Engineer: The target is a bacterial protein, the lineage-specific thermal regulator. Its site spans a group of helices and the neighbouring strands, mixing aromatic and charged side chains.

The target sequence is: MDIKRNEDIPLSDNNPQSNSRVLRGTLNMLIMRVVRDSPTHGYGIMKQIEAESGDVLKLEEGSLYPALHRLEKEGLLTSEWRQSESNRRAKFYHLTQTGSTALIAEIANWDVVSAAVNRVVQA

The starting design, a helical minibinder of 67 residues, is: MTELEELKERAHILLVLLREVFAGRDPALYERLKKALEDALASGDLERIMLANFKIEFQLEKWWDQQ

Co-folded model of the target and the binder:
């Protein structure tokens, strides 16, 4: 638990001692991937990313809203009010067709980059 | 109803819920979120109200999930 909230600074340095950090460049992809499978509210998105990563990836609340807002403003997500699992109304995010196309491209790029990084590290 | 009017109506509901859930349990969180939303409402700034509402909604959903 060492991720600092810093919305105005570039992606945090790759501190090897902080395996729980989410790289800024990957957050949009992670959000869209979660929402692709099921419309989800803000806390639910964070919970699912953390759960699916085995609690390795930890999101800060302060980084989540700016990403959601930007994705919606860019037309990659839309939102609607509906009833959550807690039987309360919440704002649920949906992936748009444009968002789905963007997500496919981001996953493909991540596959290329992650493989390249691994080749360097494992050489 | 305009988007601003909808957000203000939601904000009122959220202030009630925030008090019910957090005023006794986490007074520091309660006061911080209440002030942020009240300040946003006074500003009339749509984006500030949206952010303040989101923060309260997030904490409420987290709390309810833990029950």
């Amino acid at each position: 638990m060492d991720i600092k909230r810093n919305e105005d600074i570039p992606l945090s340095d790759n501190n090897p001692q902080s395996n729980s950090r989410v790289l800024r460049g990957t957050l949009n992809m992670l959000i869209m991937r979660v929402v692709r499978d099921s419309p989800t509210h803000g806390y639910g998105i964070m919970k699912q990313i953390e759960a699916e990563s085995g609690d390795v990836l930890k999101l800060e609340e302060g980084s989540l809203y700016p990403a959601l807002h930007r994705l919606e403003k860019e037309g990659l997500l839309t939102s609607e009010w509906r009833q959550s699992e807690s039987n309360r109304r919440a704002k649920f995010y949906h992936l748009t067709q444009t968002g789905s196309t963007a997500l496919i491209a981001e996953i493909a790029n991540w596959d290329v980059v992650s493989a390249a990084v691994n080749r360097v590290v494992q050489a | 109803m305009t988007e601003l009017e909808e957000l203000k109506e939601r904000a009122h509901i959220l202030l009630v819920l925030l008090r019910e859930v957090f005023a006794g349990r986490d007074p520091a969180l309660y006061e911080r979120l209440k002030k942020a939303l009240e300040d946003a409402l006074a500003s009339g700034d749509l984006e500030r109200i949206m952010l303040a509402n989101f923060k309260i909604e997030f904490q409420l959903e987290k709390w309810w999930d833990q029950q």

Analyst: All the structures and binding effects we discuss are computed, and none is measured.

Engineer: Glu57→Ala in the binder would impair recognition of the target. True?

Analyst: True, predicted recognition is far worse than for the parent, meaning the best design so far. Glu57, on the binder's third helix, rests against target Trp81. Alanine probably lacks the reach for that contact, though the variant has no reliable pose to confirm it.

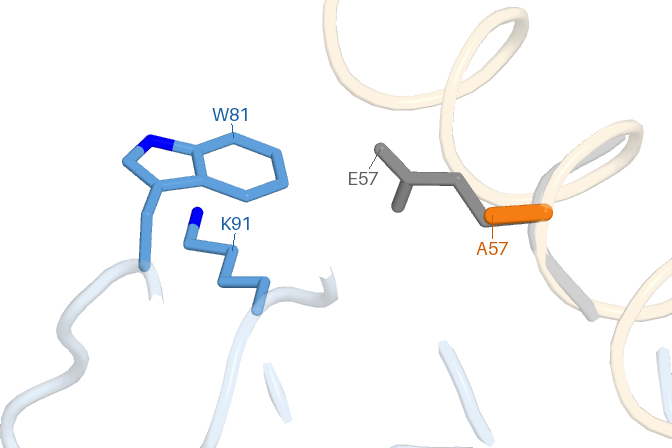
Glu57→Ala is overlaid on the parent's pose near target Trp81 and Lys91, with the old side chain gray, the new one orange and target residues blue. In every panel, a dashed line is a polar contact in that particular model; some don't hold up in repeat predictions, and the text doesn't count them.

Engineer: Imagine the parent with only Glu57→Tyr + Phe58→Trp. How would its affinity compare?

Analyst: Predicted affinity is much lower. Next to Glu57, binder Phe58 nestles against target Gly42, Tyr43, Met46 and Glu61. Two larger side chains may crowd this surface, but their placement is uncertain and neither can be blamed alone.

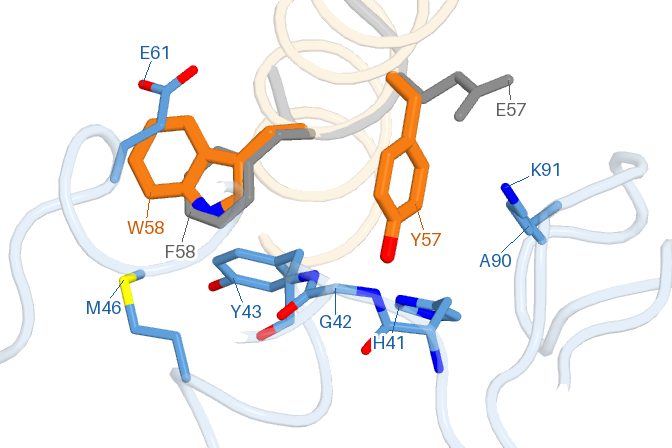
Glu57→Tyr + Phe58→Trp is overlaid on the parent's pose near target Gly42, Tyr43, Met46 and Lys91.

Engineer: Does Arg10→Leu + Lys62→Leu improve binding, or is it a liability?

Analyst: It's a predicted liability. Arg10, on the binder's first helix, lies against target Trp81, and Lys62, on its third, against target Tyr43. Leucine is shorter, branched and uncharged, so it could alter either contact; without a dependable pose, the cause stays open.

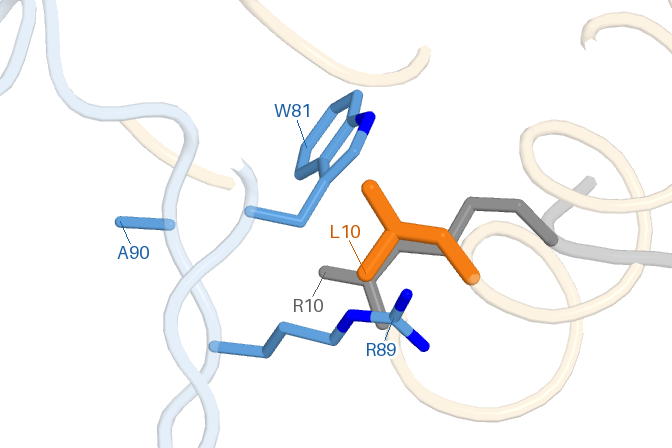
Arg10→Leu is shown with target Trp81, Arg89 and Ala90.

Engineer: Phe54→Leu would impair recognition. Is that so?

Analyst: Yes, severely, according to the prediction. Binder Phe54 sits among target Gly42, Leu64, Tyr65 and Leu68, a largely hydrophobic patch. Leucine's contacts are unresolved, but it is hydrophobic too, which suggests that the patch needs the size and flat shape of the ring.

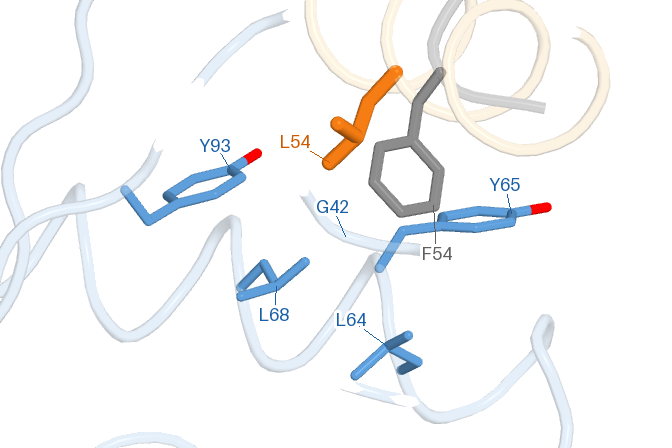
Phe54→Leu is shown with target Gly42, Leu64, Tyr65 and Leu68.

Engineer: Suppose a variant differs only by Phe54→Leu + Phe58→Val. Where would its affinity fall?

Analyst: Far below the parent's, as modelled, and with no settled binding position. The parent's two rings lie a helical turn apart and cover adjoining target surfaces around Gly42. Shrinking both probably leaves that area poorly filled.

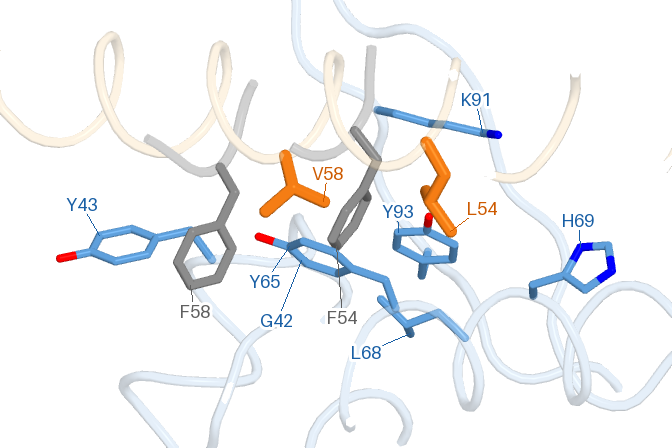
Phe54→Leu + Phe58→Val is shown with target Gly42, Tyr43, Tyr65 and Leu68.

Engineer: Is Glu57→Leu a help or a liability?

Analyst: A liability for predicted binding, though a smaller one than alanine. Leucine may preserve some of glutamate's contact with target Trp81 while lacking its polar end. That is an inference, since the variant cannot be placed reliably.

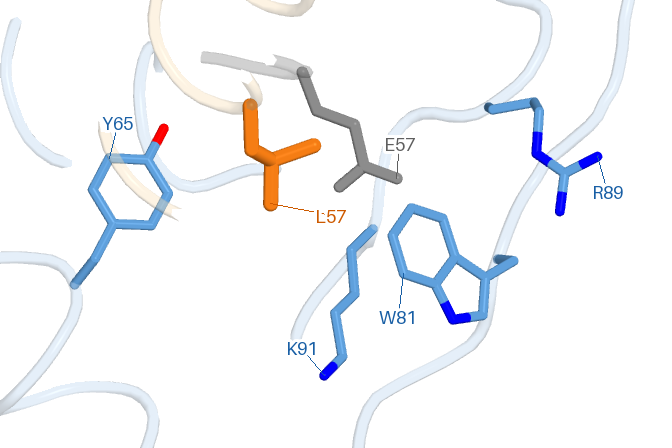
Glu57→Leu is shown with target Tyr65, Trp81, Arg89 and Lys91.

Engineer: Glu47→Leu + Lys55→Asn + Glu61→Leu + Trp64→Gln would impair recognition. True?

Analyst: True, computed recognition drops sharply. In the parent, Glu47 hydrogen-bonds to target His69, Lys55 grazes target Glu61, the binder's own Glu61 meets target His41 and Tyr43, and Trp64 leans on target Arg88. Contacts all along the helix are at stake, and no clear pose shows which matters most.

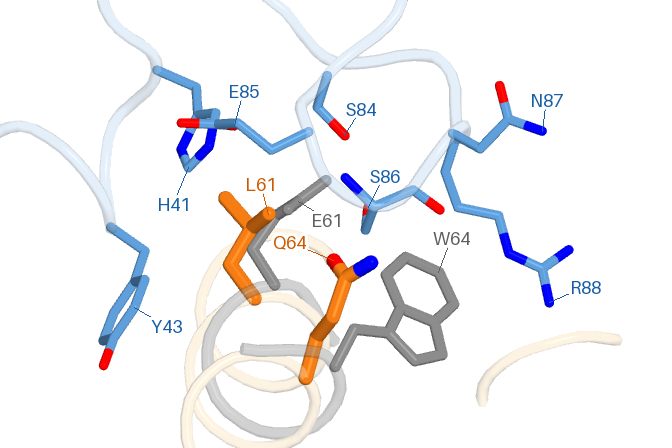
Glu61→Leu + Trp64→Gln is overlaid on the parent's pose near target His41, Tyr43 and Arg88.

Engineer: Picture the parent with Met1→Pro + Glu47→Asp + Glu57→Ala + Trp64→Ala. How would affinity compare?

Analyst: It is expected to be much lower, with the binding arrangement uncertain. Binder Met1 has no lasting target contact, while the other substitutions shorten side chains that reach target His69, Trp81 and Arg88. Glu57→Ala is very damaging alone, so it could suffice to explain this.

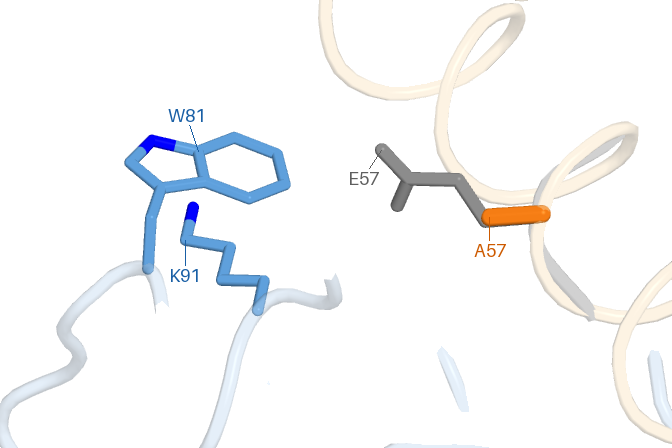
Glu57→Ala is overlaid on the parent's pose beside target Trp81 and Lys91.

Engineer: Does Phe54→Val + Phe58→Gln strengthen binding or weaken it?

Analyst: It greatly weakens predicted binding, and no trustworthy pose emerges. Valine offers less surface to target Leu64, Tyr65 and Leu68, and glutamine puts a polar amide where a ring meets target Tyr43 and Met46. Lost hydrophobic packing is again the likely cause.

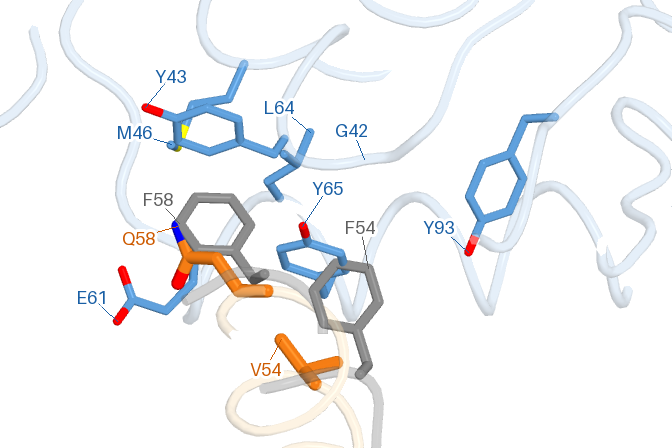
Phe54→Val + Phe58→Gln is shown with target Tyr43, Met46, Leu64 and Tyr65.

Engineer: Leu7→Glu would impair recognition. True?

Analyst: Not true; predicted recognition improves greatly, and this variant becomes the parent. Leu7, on the binder's first helix, makes no steady contact, whereas glutamate forms a salt bridge with target Lys91. Elsewhere, binder Glu57 gains contact with target Ala90 and a hydrogen bond to the Lys91 backbone, and binder Glu61 pairs with target Arg88. An acid facing these positively charged strands plausibly helps seat both helices.

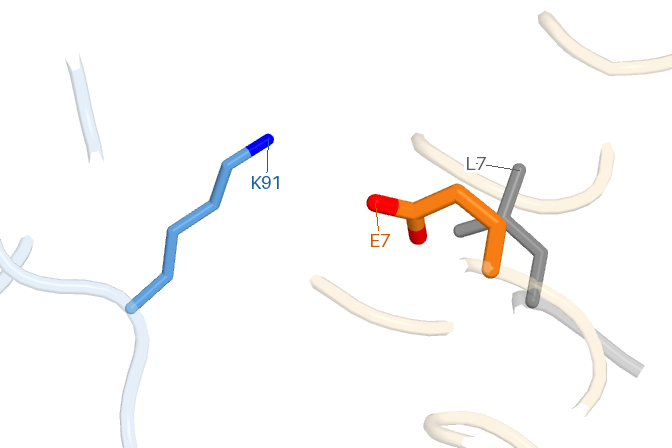
Leu7→Glu is shown with target Lys91.

Engineer: Imagine adding Leu17→Thr + Gln59→Lys + Glu61→Gln + Lys62→Leu to that parent. What happens to affinity?

Analyst: Modelled affinity is higher, so all four carry forward. Binder Gln61 keeps the hydrogen bond to target His41 and the packing against His41 and Tyr43, but loses the salt bridge to target Arg88. Binder Leu62 touches Tyr43 as lysine does. Position 17 stays out of steady contact, and position 59 loses a faint touch on target Glu61. These contacts don't explain the gain.

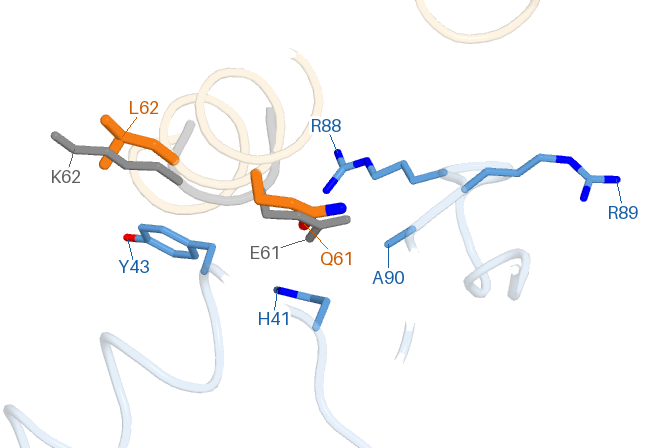
Glu61→Gln + Lys62→Leu is shown with target His41, Tyr43 and Arg88.

Engineer: Does Arg10→Ser + Leu62→Lys improve binding, or is it a liability?

Analyst: It improves predicted binding and gives us a new parent. Binder Arg10 holds a positive charge near target Lys91. Serine removes that charge, still touches target Trp81 and hydrogen-bonds to target Arg89. Binder Glu7 now packs against Trp81 and hydrogen-bonds to it, while the restored Lys62 stays on target Tyr43.

In exchange, binder Glu3 comes near the like-charged target Glu72, binder Gln61 loses its hydrogen bond to target His41, and binder Lys55 loosens from target Glu61. Relief of repulsion at position 10 is a plausible reason for the net gain, but neither substitution is isolated.

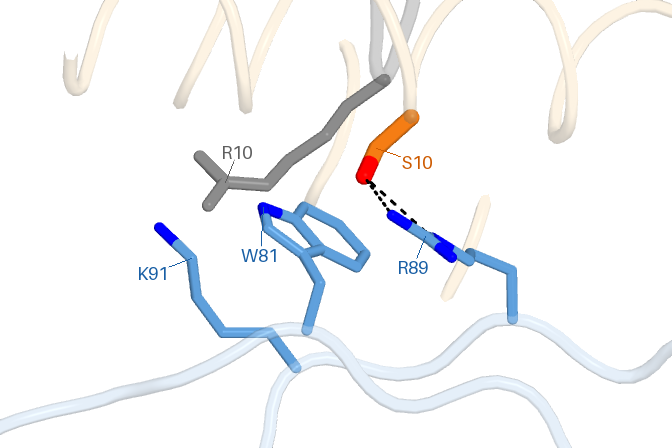
Arg10→Ser is shown with target Trp81, Arg89 and Lys91.

Engineer: Lys55→Asn would impair recognition. True or not?

Analyst: Not true; computed recognition stays about steady, and the parent is kept. Binder Lys55 only brushes target Glu61, and asparagine makes no persistent contact. Despite the opposite charges, that pairing seems to contribute little.

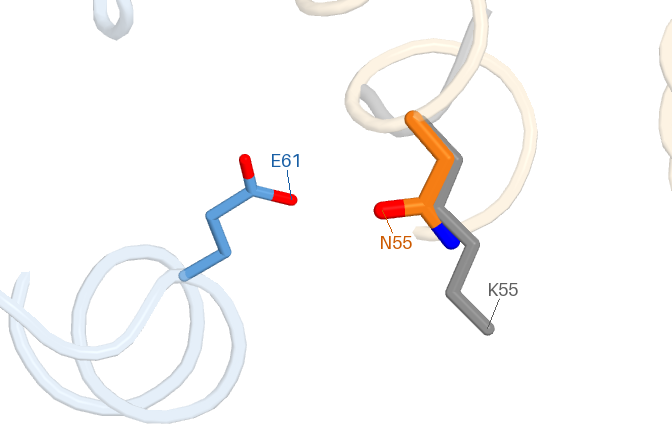
Lys55→Asn is shown with target Glu61.

Engineer: If the only difference is Lys59→Asn, how does affinity compare?

Analyst: Predicted affinity is comparable, so Lys59 stays. Either side chain just skims target Glu61, suggesting that this edge position has little need for a positive charge.

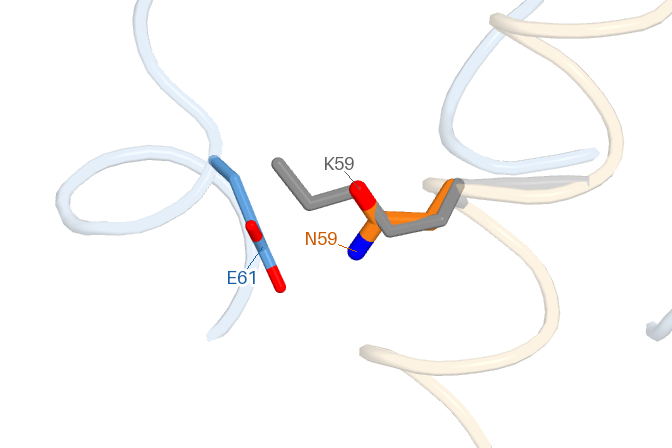
Lys59→Asn is shown with target Glu61.

Engineer: Is Ile13→Ala + Glu47→Ser + Glu57→Pro + Phe58→Ala an improvement or a liability?

Analyst: A large predicted liability. In the parent, Ile13 touches target Arg89, Glu47 bonds with target His69 and Lys73, Glu57 holds the backbone of target Lys91, and Phe58 covers the patch around target Met46. All those contacts could suffer, and proline may distort the helix too. With the variant's position undetermined, I can't separate the causes.

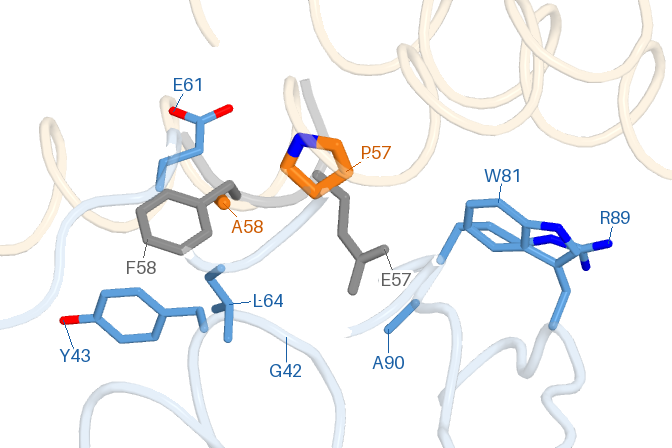
Glu57→Pro + Phe58→Ala is overlaid on the parent's pose near target Gly42, Tyr43, Trp81 and Ala90.

Engineer: Glu7→Leu + Ser10→Lys + Lys55→Gln + Phe58→Leu would impair recognition. True?

Analyst: True, modelled recognition is far poorer. The variant removes the acid that pairs with target Lys91, returns a positive charge nearby and takes away the ring against target Tyr43 and Met46. Each could hurt, while binder position 55 probably matters less, but there is no firm pose to check this against.

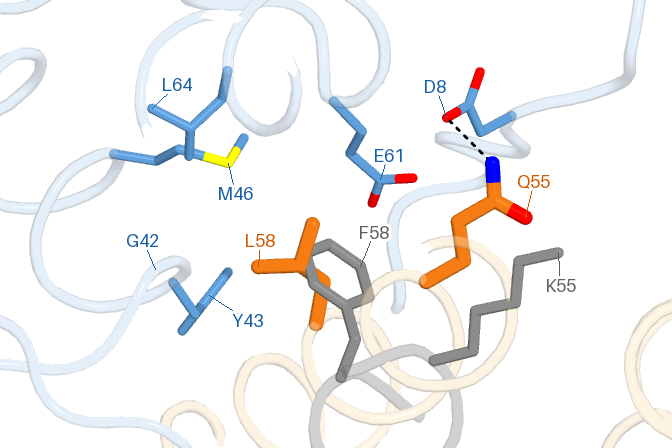
Lys55→Gln + Phe58→Leu is shown with target Gly42, Tyr43, Met46 and Glu61.

Engineer: Consider the parent with just Lys62→Met. How would its affinity compare?

Analyst: It is predicted to be roughly unchanged, and the parent stands. Both side chains lie against target Tyr43, so the contact probably depends more on lysine's hydrocarbon stretch than on its charge.

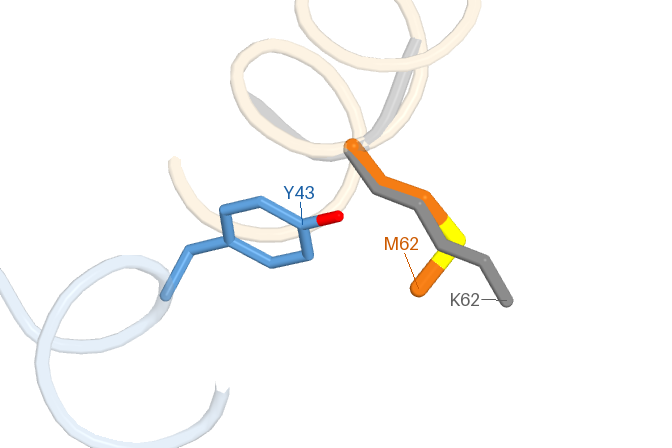
Lys62→Met is shown with target Tyr43.

Engineer: Which design comes out best overall?

Analyst: The one carrying Leu7→Glu + Arg10→Ser + Leu17→Thr + Gln59→Lys + Glu61→Gln. Its predicted binding is far better than the starting design's, and its interface is modelled with confidence.

Its sequence is: MTELEEEKESAHILLVTLREVFAGRDPALYERLKKALEDALASGDLERIMLANFKIEFKLQKWWDQQ

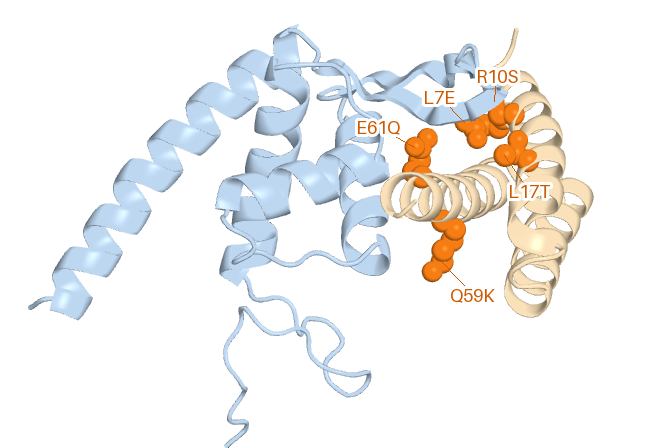
The whole final complex shows the target in pale blue and the binder in pale orange, with side chains that differ from the start as orange spheres.

Engineer: So what does this target want from a binder?

Analyst: The predictions favor a hydrophobic centre with polar partners around it. The centre is binder Phe54, against target Leu64, Tyr65 and Leu68, and binder Phe58, against target Tyr43 and Met46. The case for Phe54 is more direct, because Phe58 only changes alongside other residues.

Facing the target's strands, they favor glutamate at binder position 7, for the charge of target Lys91, and at position 57, for its backbone. A small polar residue at position 10 appears to suit target Trp81 and Arg89. Binder Glu47, Gln61, Trp64 and Asp65 supply surrounding contacts whose individual worth is untested. Positions 55 and 59 tolerate asparagine, and position 62 accepts lysine or methionine.

The predictions argue against shrinking the central rings, replacing Glu57 with alanine or leucine and, more tentatively, putting a positive charge beside target Lys91 or a proline in the binder's third helix.